The target is the hypervirulence associated protein TUDOR domain-containing protein.

Target sequence: MAFSTGDRVQWNTPQGPTQGTVRSTHTDEFEFKGQTFKATDDDPVHEVESEKTGSQAAHHASALEAAPED

Starting binder sequence: ESFLDVFKRLIRFKNKIKDEELRNKISEEISQIRELIDEFEKKGMSKRELRKILMLYYRSFSRKFPGNPEARELIELFRRILRALQ

The predicted pose of the binder on its target:
């Protein structure tokens, strides 16, 4: 399942689940913070911005969930 | 050798894995570790806290990829990260 830019999402970190916002979507190979991500149309990779830290991360859509409502 | 140097070697090794499904799964694990390291570098946690969380994460990581030779190399690099944090 894929998300759109601006969607609020949740993902796992070693410190527990965290929330953020989708800032971009990749459906082809790209590099992010030294990693090569093999995104596809069926499993795109989203760049997300953490609400807690403001840092950006890249996660496969399959690793993201819609964030709980406040 | 700093733990960041070892972490960069871990990423470079993962980027060379040909098995797409395995590489994608390991990429997700690496992304989670990167987020933790970023928090440490911004002084959001101490070195002791980082090592403690990575130790728990290492145990989980080791269970996810048993019996795979590429995973064994990555587990060894992860263990070297933990040693570098002592």

Every structure and binding outcome here is computed, with nothing measured.

What happens when the starting binder, the first parent, changes from Q to D at position 32? Predicted binding is sharply reduced. In helix 2, the binder's Q32 rests against target N12 and P14, whereas the variant cannot be placed reliably. A shorter, charged side chain may be costly to bury against these uncharged residues.

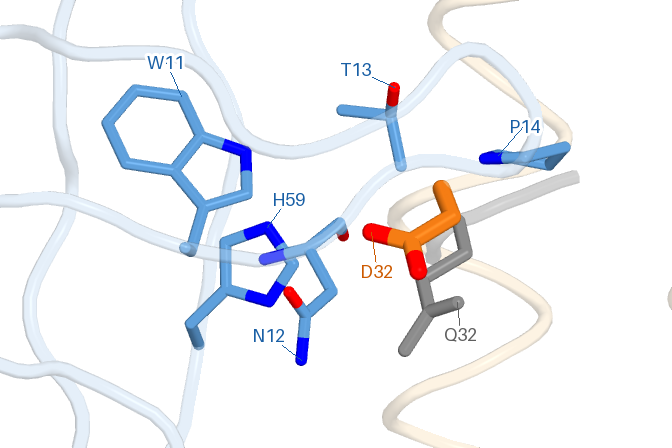
Q to D at position 32 is overlaid on the parent's pose, with the old side chain gray, the new one orange, and target W11, N12, T13, P14 and H59 blue. Here and below, any dashes link polar atoms that lie close in one sampled model; the description keeps to bonds found in a majority of the models.

How does L to F at position 36, one turn along, fare? It is expected to help greatly, and the variant becomes the parent. Leucine lies against target P14 and Q15, yet phenylalanine only grazes Q15. Elsewhere, binder N15 gains target T36, binder Q32 trades packing against target N12 for W11, and binder E28 loses target H60. The benefit may come from the interface settling differently.

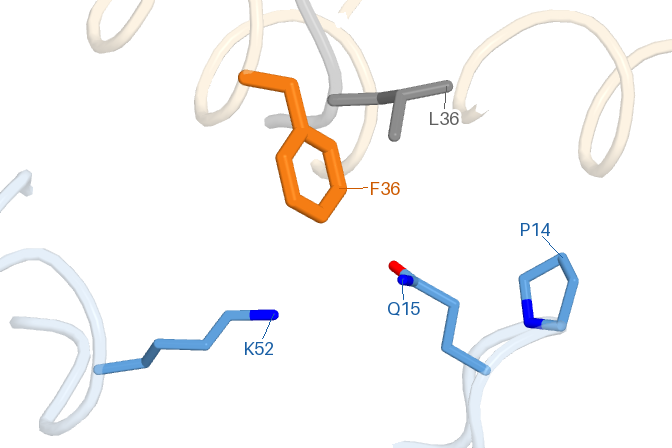
L to F at position 36 is shown with target P14, Q15 and K52.

What about E to K at position 28, also in helix 2? This swap is predicted to be strongly deleterious. The glutamate hydrogen-bonds to target H59 and nestles against H59 and A63, but with lysine no dependable pose emerges. A long, positive side chain that cannot accept a hydrogen bond probably suits this histidine poorly.

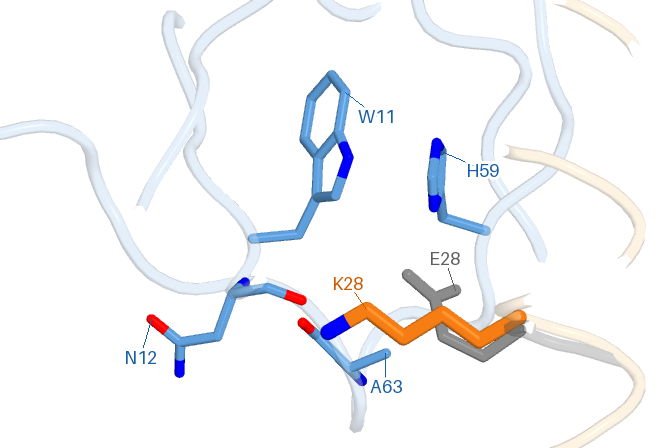
E to K at position 28 is overlaid on the parent's pose near target W11, N12, H59 and A63.

Does R to V at position 34 matter? It gives a much poorer predicted binder. Both side chains only brush target K33, so the local contacts explain little. Farther off, binder N15 loses its packing against target T36, and binder N24 its hydrogen bond to target H60.

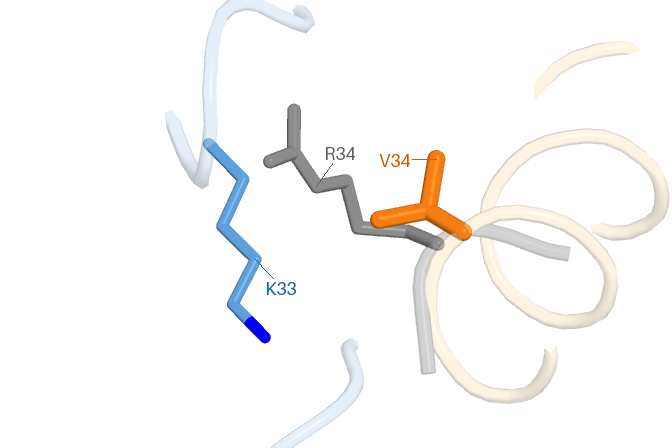
R to V at position 34 appears beside target K33.

What if a trial pairs K to R at position 14 with E to Q at position 39? The pair is expected to hurt badly. In the parent, K14 of helix 1 hydrogen-bonds to target Q35 and the T36 backbone, while E39 of helix 2 touches target T53. The variant has no trustworthy pose, and neither swap can be blamed alone.

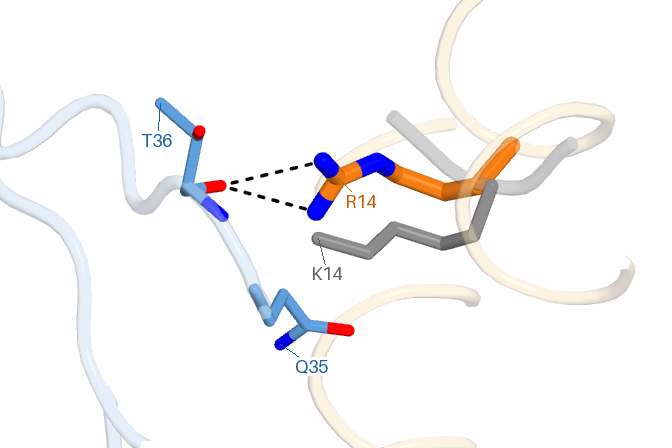
K to R at position 14 is shown with target Q35 and T36.

And K to Q at position 14, by itself? Predicted binding is essentially unchanged, so the parent stays. Glutamine keeps the packing against target Q35 and the bond to the T36 backbone, though binder positions 14 and 31 both stop hydrogen-bonding to Q35. Those two bonds appear dispensable here, as does the positive charge.

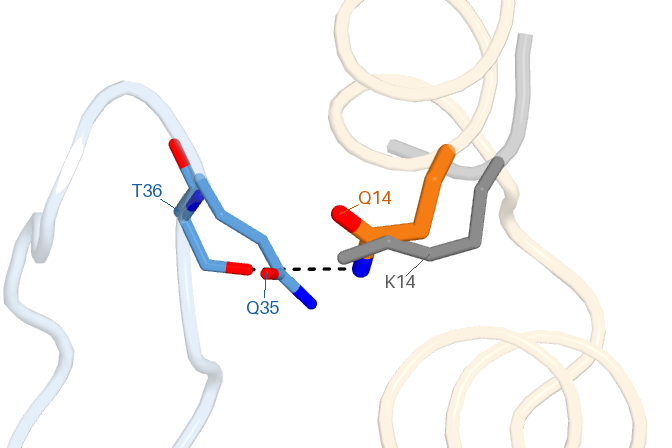
K to Q at position 14 is shown with target Q35 and T36.

What follows from E to Q at position 35 together with K to N at position 42? Predicted binding is greatly reduced. In helix 2, binder E35 hydrogen-bonds to target S50 and T53, while binder K42 only skims T53. The variant's placement is uncertain. The target's two hydroxyls may prefer a carboxylate to an amide, but the swaps are not tested separately.

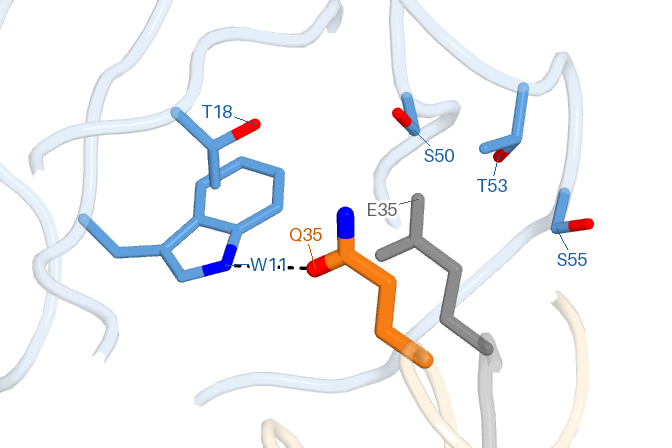
E to Q at position 35 appears among target W11, T18, S50, T53 and S55.

How does R to K at position 34 compare with the parent? It is a far poorer predicted binder. The faint contact with target K33 disappears, binder K14 and N15 lose their bonds to the target's T36 backbone, and K14 no longer packs against target Q35. Positive charge alone seems insufficient at position 34.

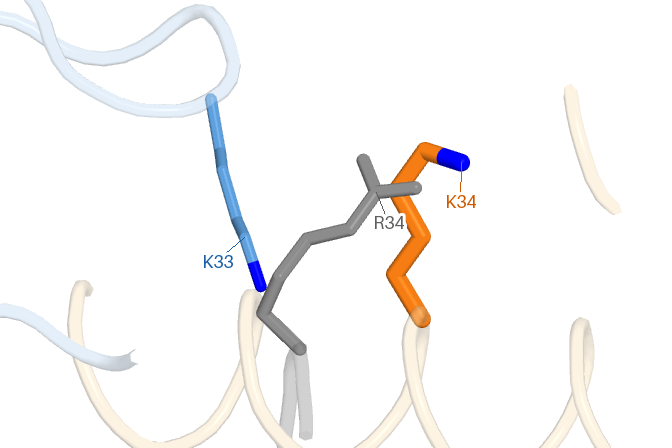
R to K at position 34 appears beside target K33.

What does R to H at position 23, early in helix 2, do? It is predicted to be beneficial and is carried forward. Both residues lie against target K38, so a mostly neutral histidine plausibly keeps the contact while easing repulsion. The gain comes although binder N24 and S27 lose hydrogen bonds to target H60 and Q35, respectively.

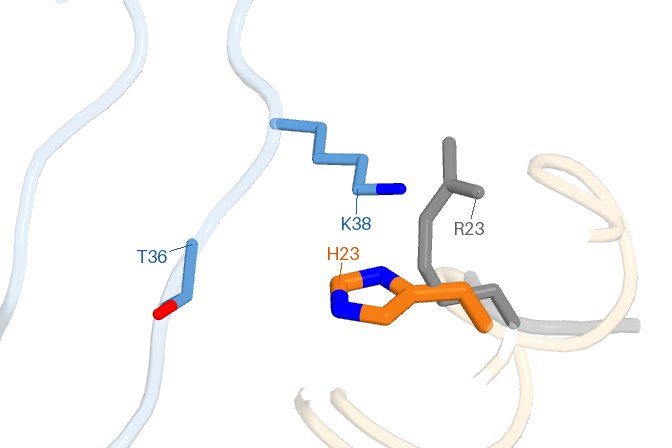
R to H at position 23 is shown with target T36 and K38.

What of E to N at position 28 combined with R to Q at position 34? The pair is predicted to be neutral and is not kept. Asparagine still sits against target H59 and A63, exchanging the H59 hydrogen bond for one to the H60 backbone. Glutamine only grazes target K33, whose backbone this parent's arginine bonds to. Neither charge seems essential, although the swaps could offset each other.

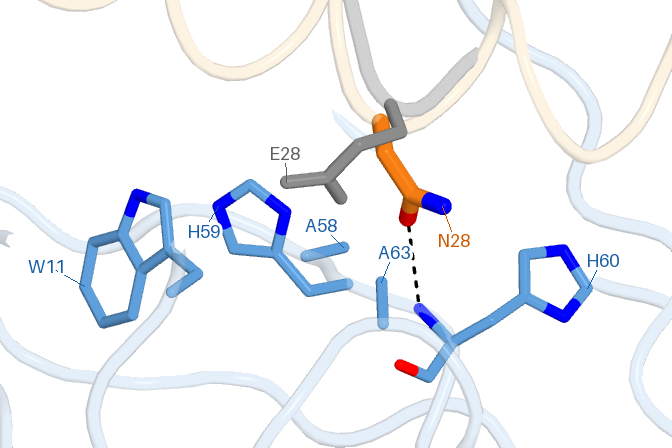
E to N at position 28 appears among target W11, A58, H59, H60 and A63.

Does P to R at position 69, in helix 4, make a difference? Predicted binding is about the same, and the parent stays. Neither residue makes lasting contact with the target, which probably explains the indifference.

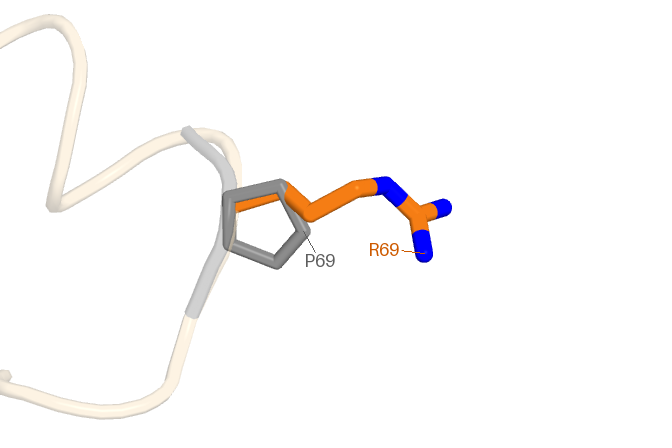
P to R at position 69 is shown, with no target residue near enough to draw.

How do N to D at position 24 and S to A at position 27 fare together? They are predicted to be highly deleterious. In helix 2, position 24 nearly loses target H60, while position 27 gives up target F37 and bonds through its backbone to target Q35. Binder K14 and N15 also lose contacts along target G34 to T36. Loosening helix 1 may be the cost, whichever swap is responsible.

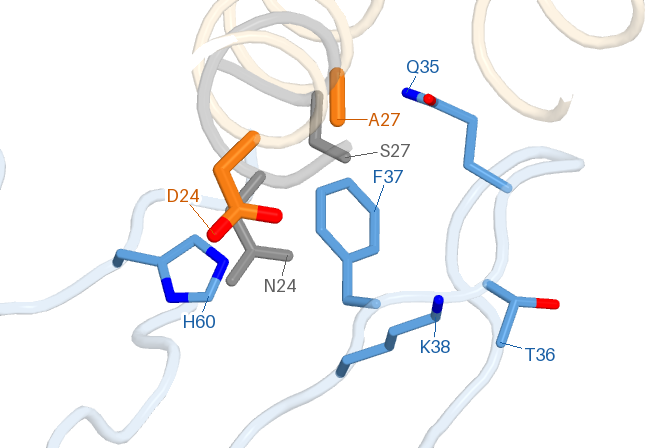
N to D at position 24 and S to A at position 27 appear with target Q35, T36, F37, K38 and H60.

What comes of S to T at position 60, in helix 3? The swap is expected to be neutral and is left behind. Serine touches target P14, whereas threonine has no stable partner. Among other shifts, binder H23 gains a bond to the target's T36 backbone, perhaps offsetting the losses.

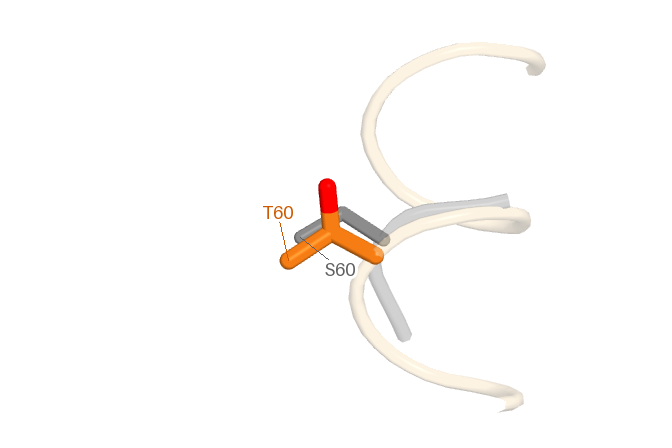
S to T at position 60 is shown with the parent overlaid on the new pose and no target residue within drawing range.

What if N to H at position 15 accompanies I to T at position 30? Predicted binding is much reduced. From helix 1, N15 bonds to the backbone of target G34 and T36, contacts that histidine does not maintain. In helix 2, threonine replaces isoleucine's packing against target Q35 with a hydrogen bond. Losing the asparagine is a plausible cause, though this trial does not isolate it.

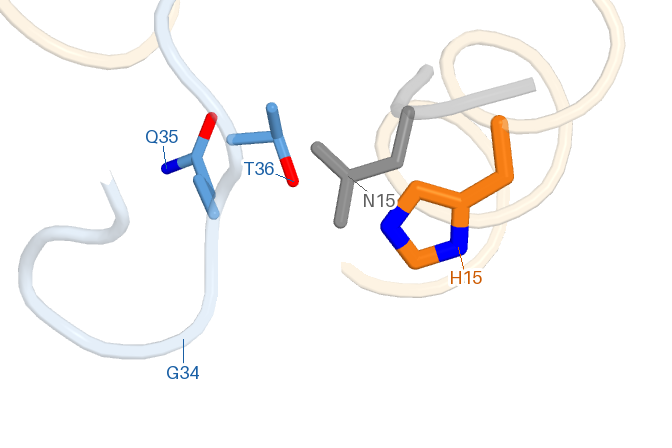
N to H at position 15 is shown with target G34, Q35 and T36.

How about I to Q at position 53, in helix 3? It is predicted to be neutral, so isoleucine stays. A glancing contact with target Q15 becomes a hydrogen bond, which may only repay the cost of taking water away from two amides.

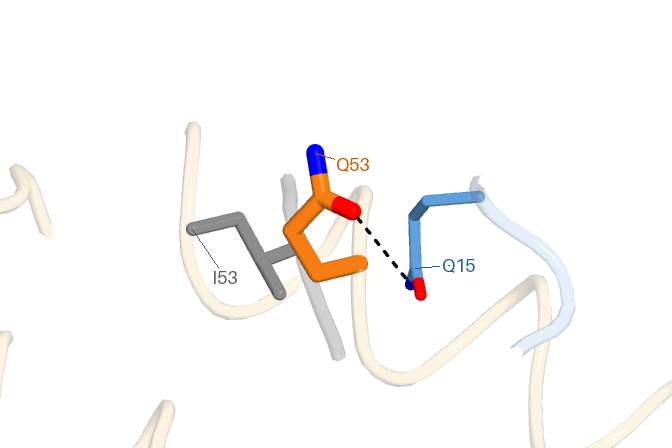
I to Q at position 53 appears beside target Q15.

What results from L to I at position 56 with K to M at position 64, both in helix 3? The variant is a better predicted binder, and both swaps are kept. Leucine touches target P14 and Q15, isoleucine only P14, and position 64 has no consistent contact either way. Binder I17 and H23 gain hydrogen bonds to target K38 and T36, respectively, while the losses include binder D38's salt bridge to target K33. A subtle repositioning may be responsible, but neither swap can be credited alone.

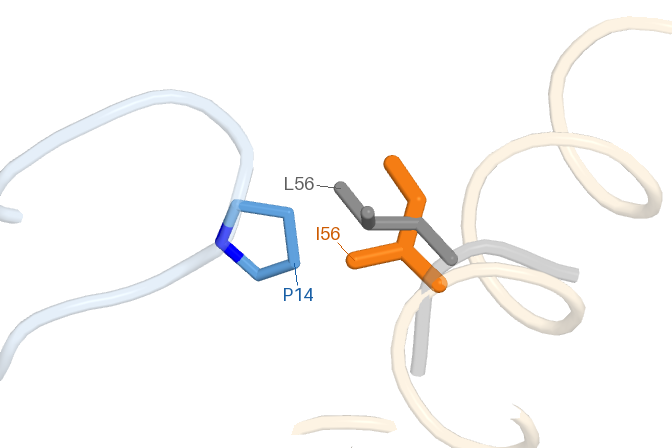
L to I at position 56 appears beside target P14, with the parent overlaid on the new pose.

The best design overall, a far better predicted binder than the start, carries R to H at position 23, L to F at position 36, L to I at position 56 and K to M at position 64.

Its sequence: ESFLDVFKRLIRFKNKIKDEELHNKISEEISQIREFIDEFEKKGMSKRELRKILMIYYRSFSRMFPGNPEARELIELFRRILRALQ

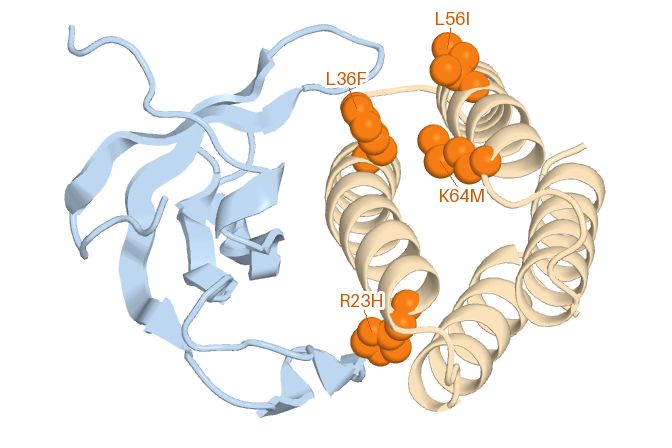
The final complex has the target in pale blue and the binder in pale orange, with side chains that differ from the start as orange spheres.

For this target, the predictions favor a largely polar interface led by binder helix 2. They support Q32 against target W11 and N12, E35 facing target S50 and T53, and a hydrogen-bond acceptor at position 28 beside target H59. They prefer histidine to arginine at position 23, next to target K38, and phenylalanine to leucine at position 36. In helix 1, K or Q at position 14 and N15 hold the target's backbone around T36, while I56 and Y57 of helix 3 offer hydrophobic surface to target P14.

The predictions disfavor D at binder position 32, K at 28, and V or K at 34, where arginine is the safest choice despite its modest contacts. They also warn against the paired swaps tried at 14 and 39, 35 and 42, 24 and 27, and 15 and 30, without settling which member of each pair does the harm.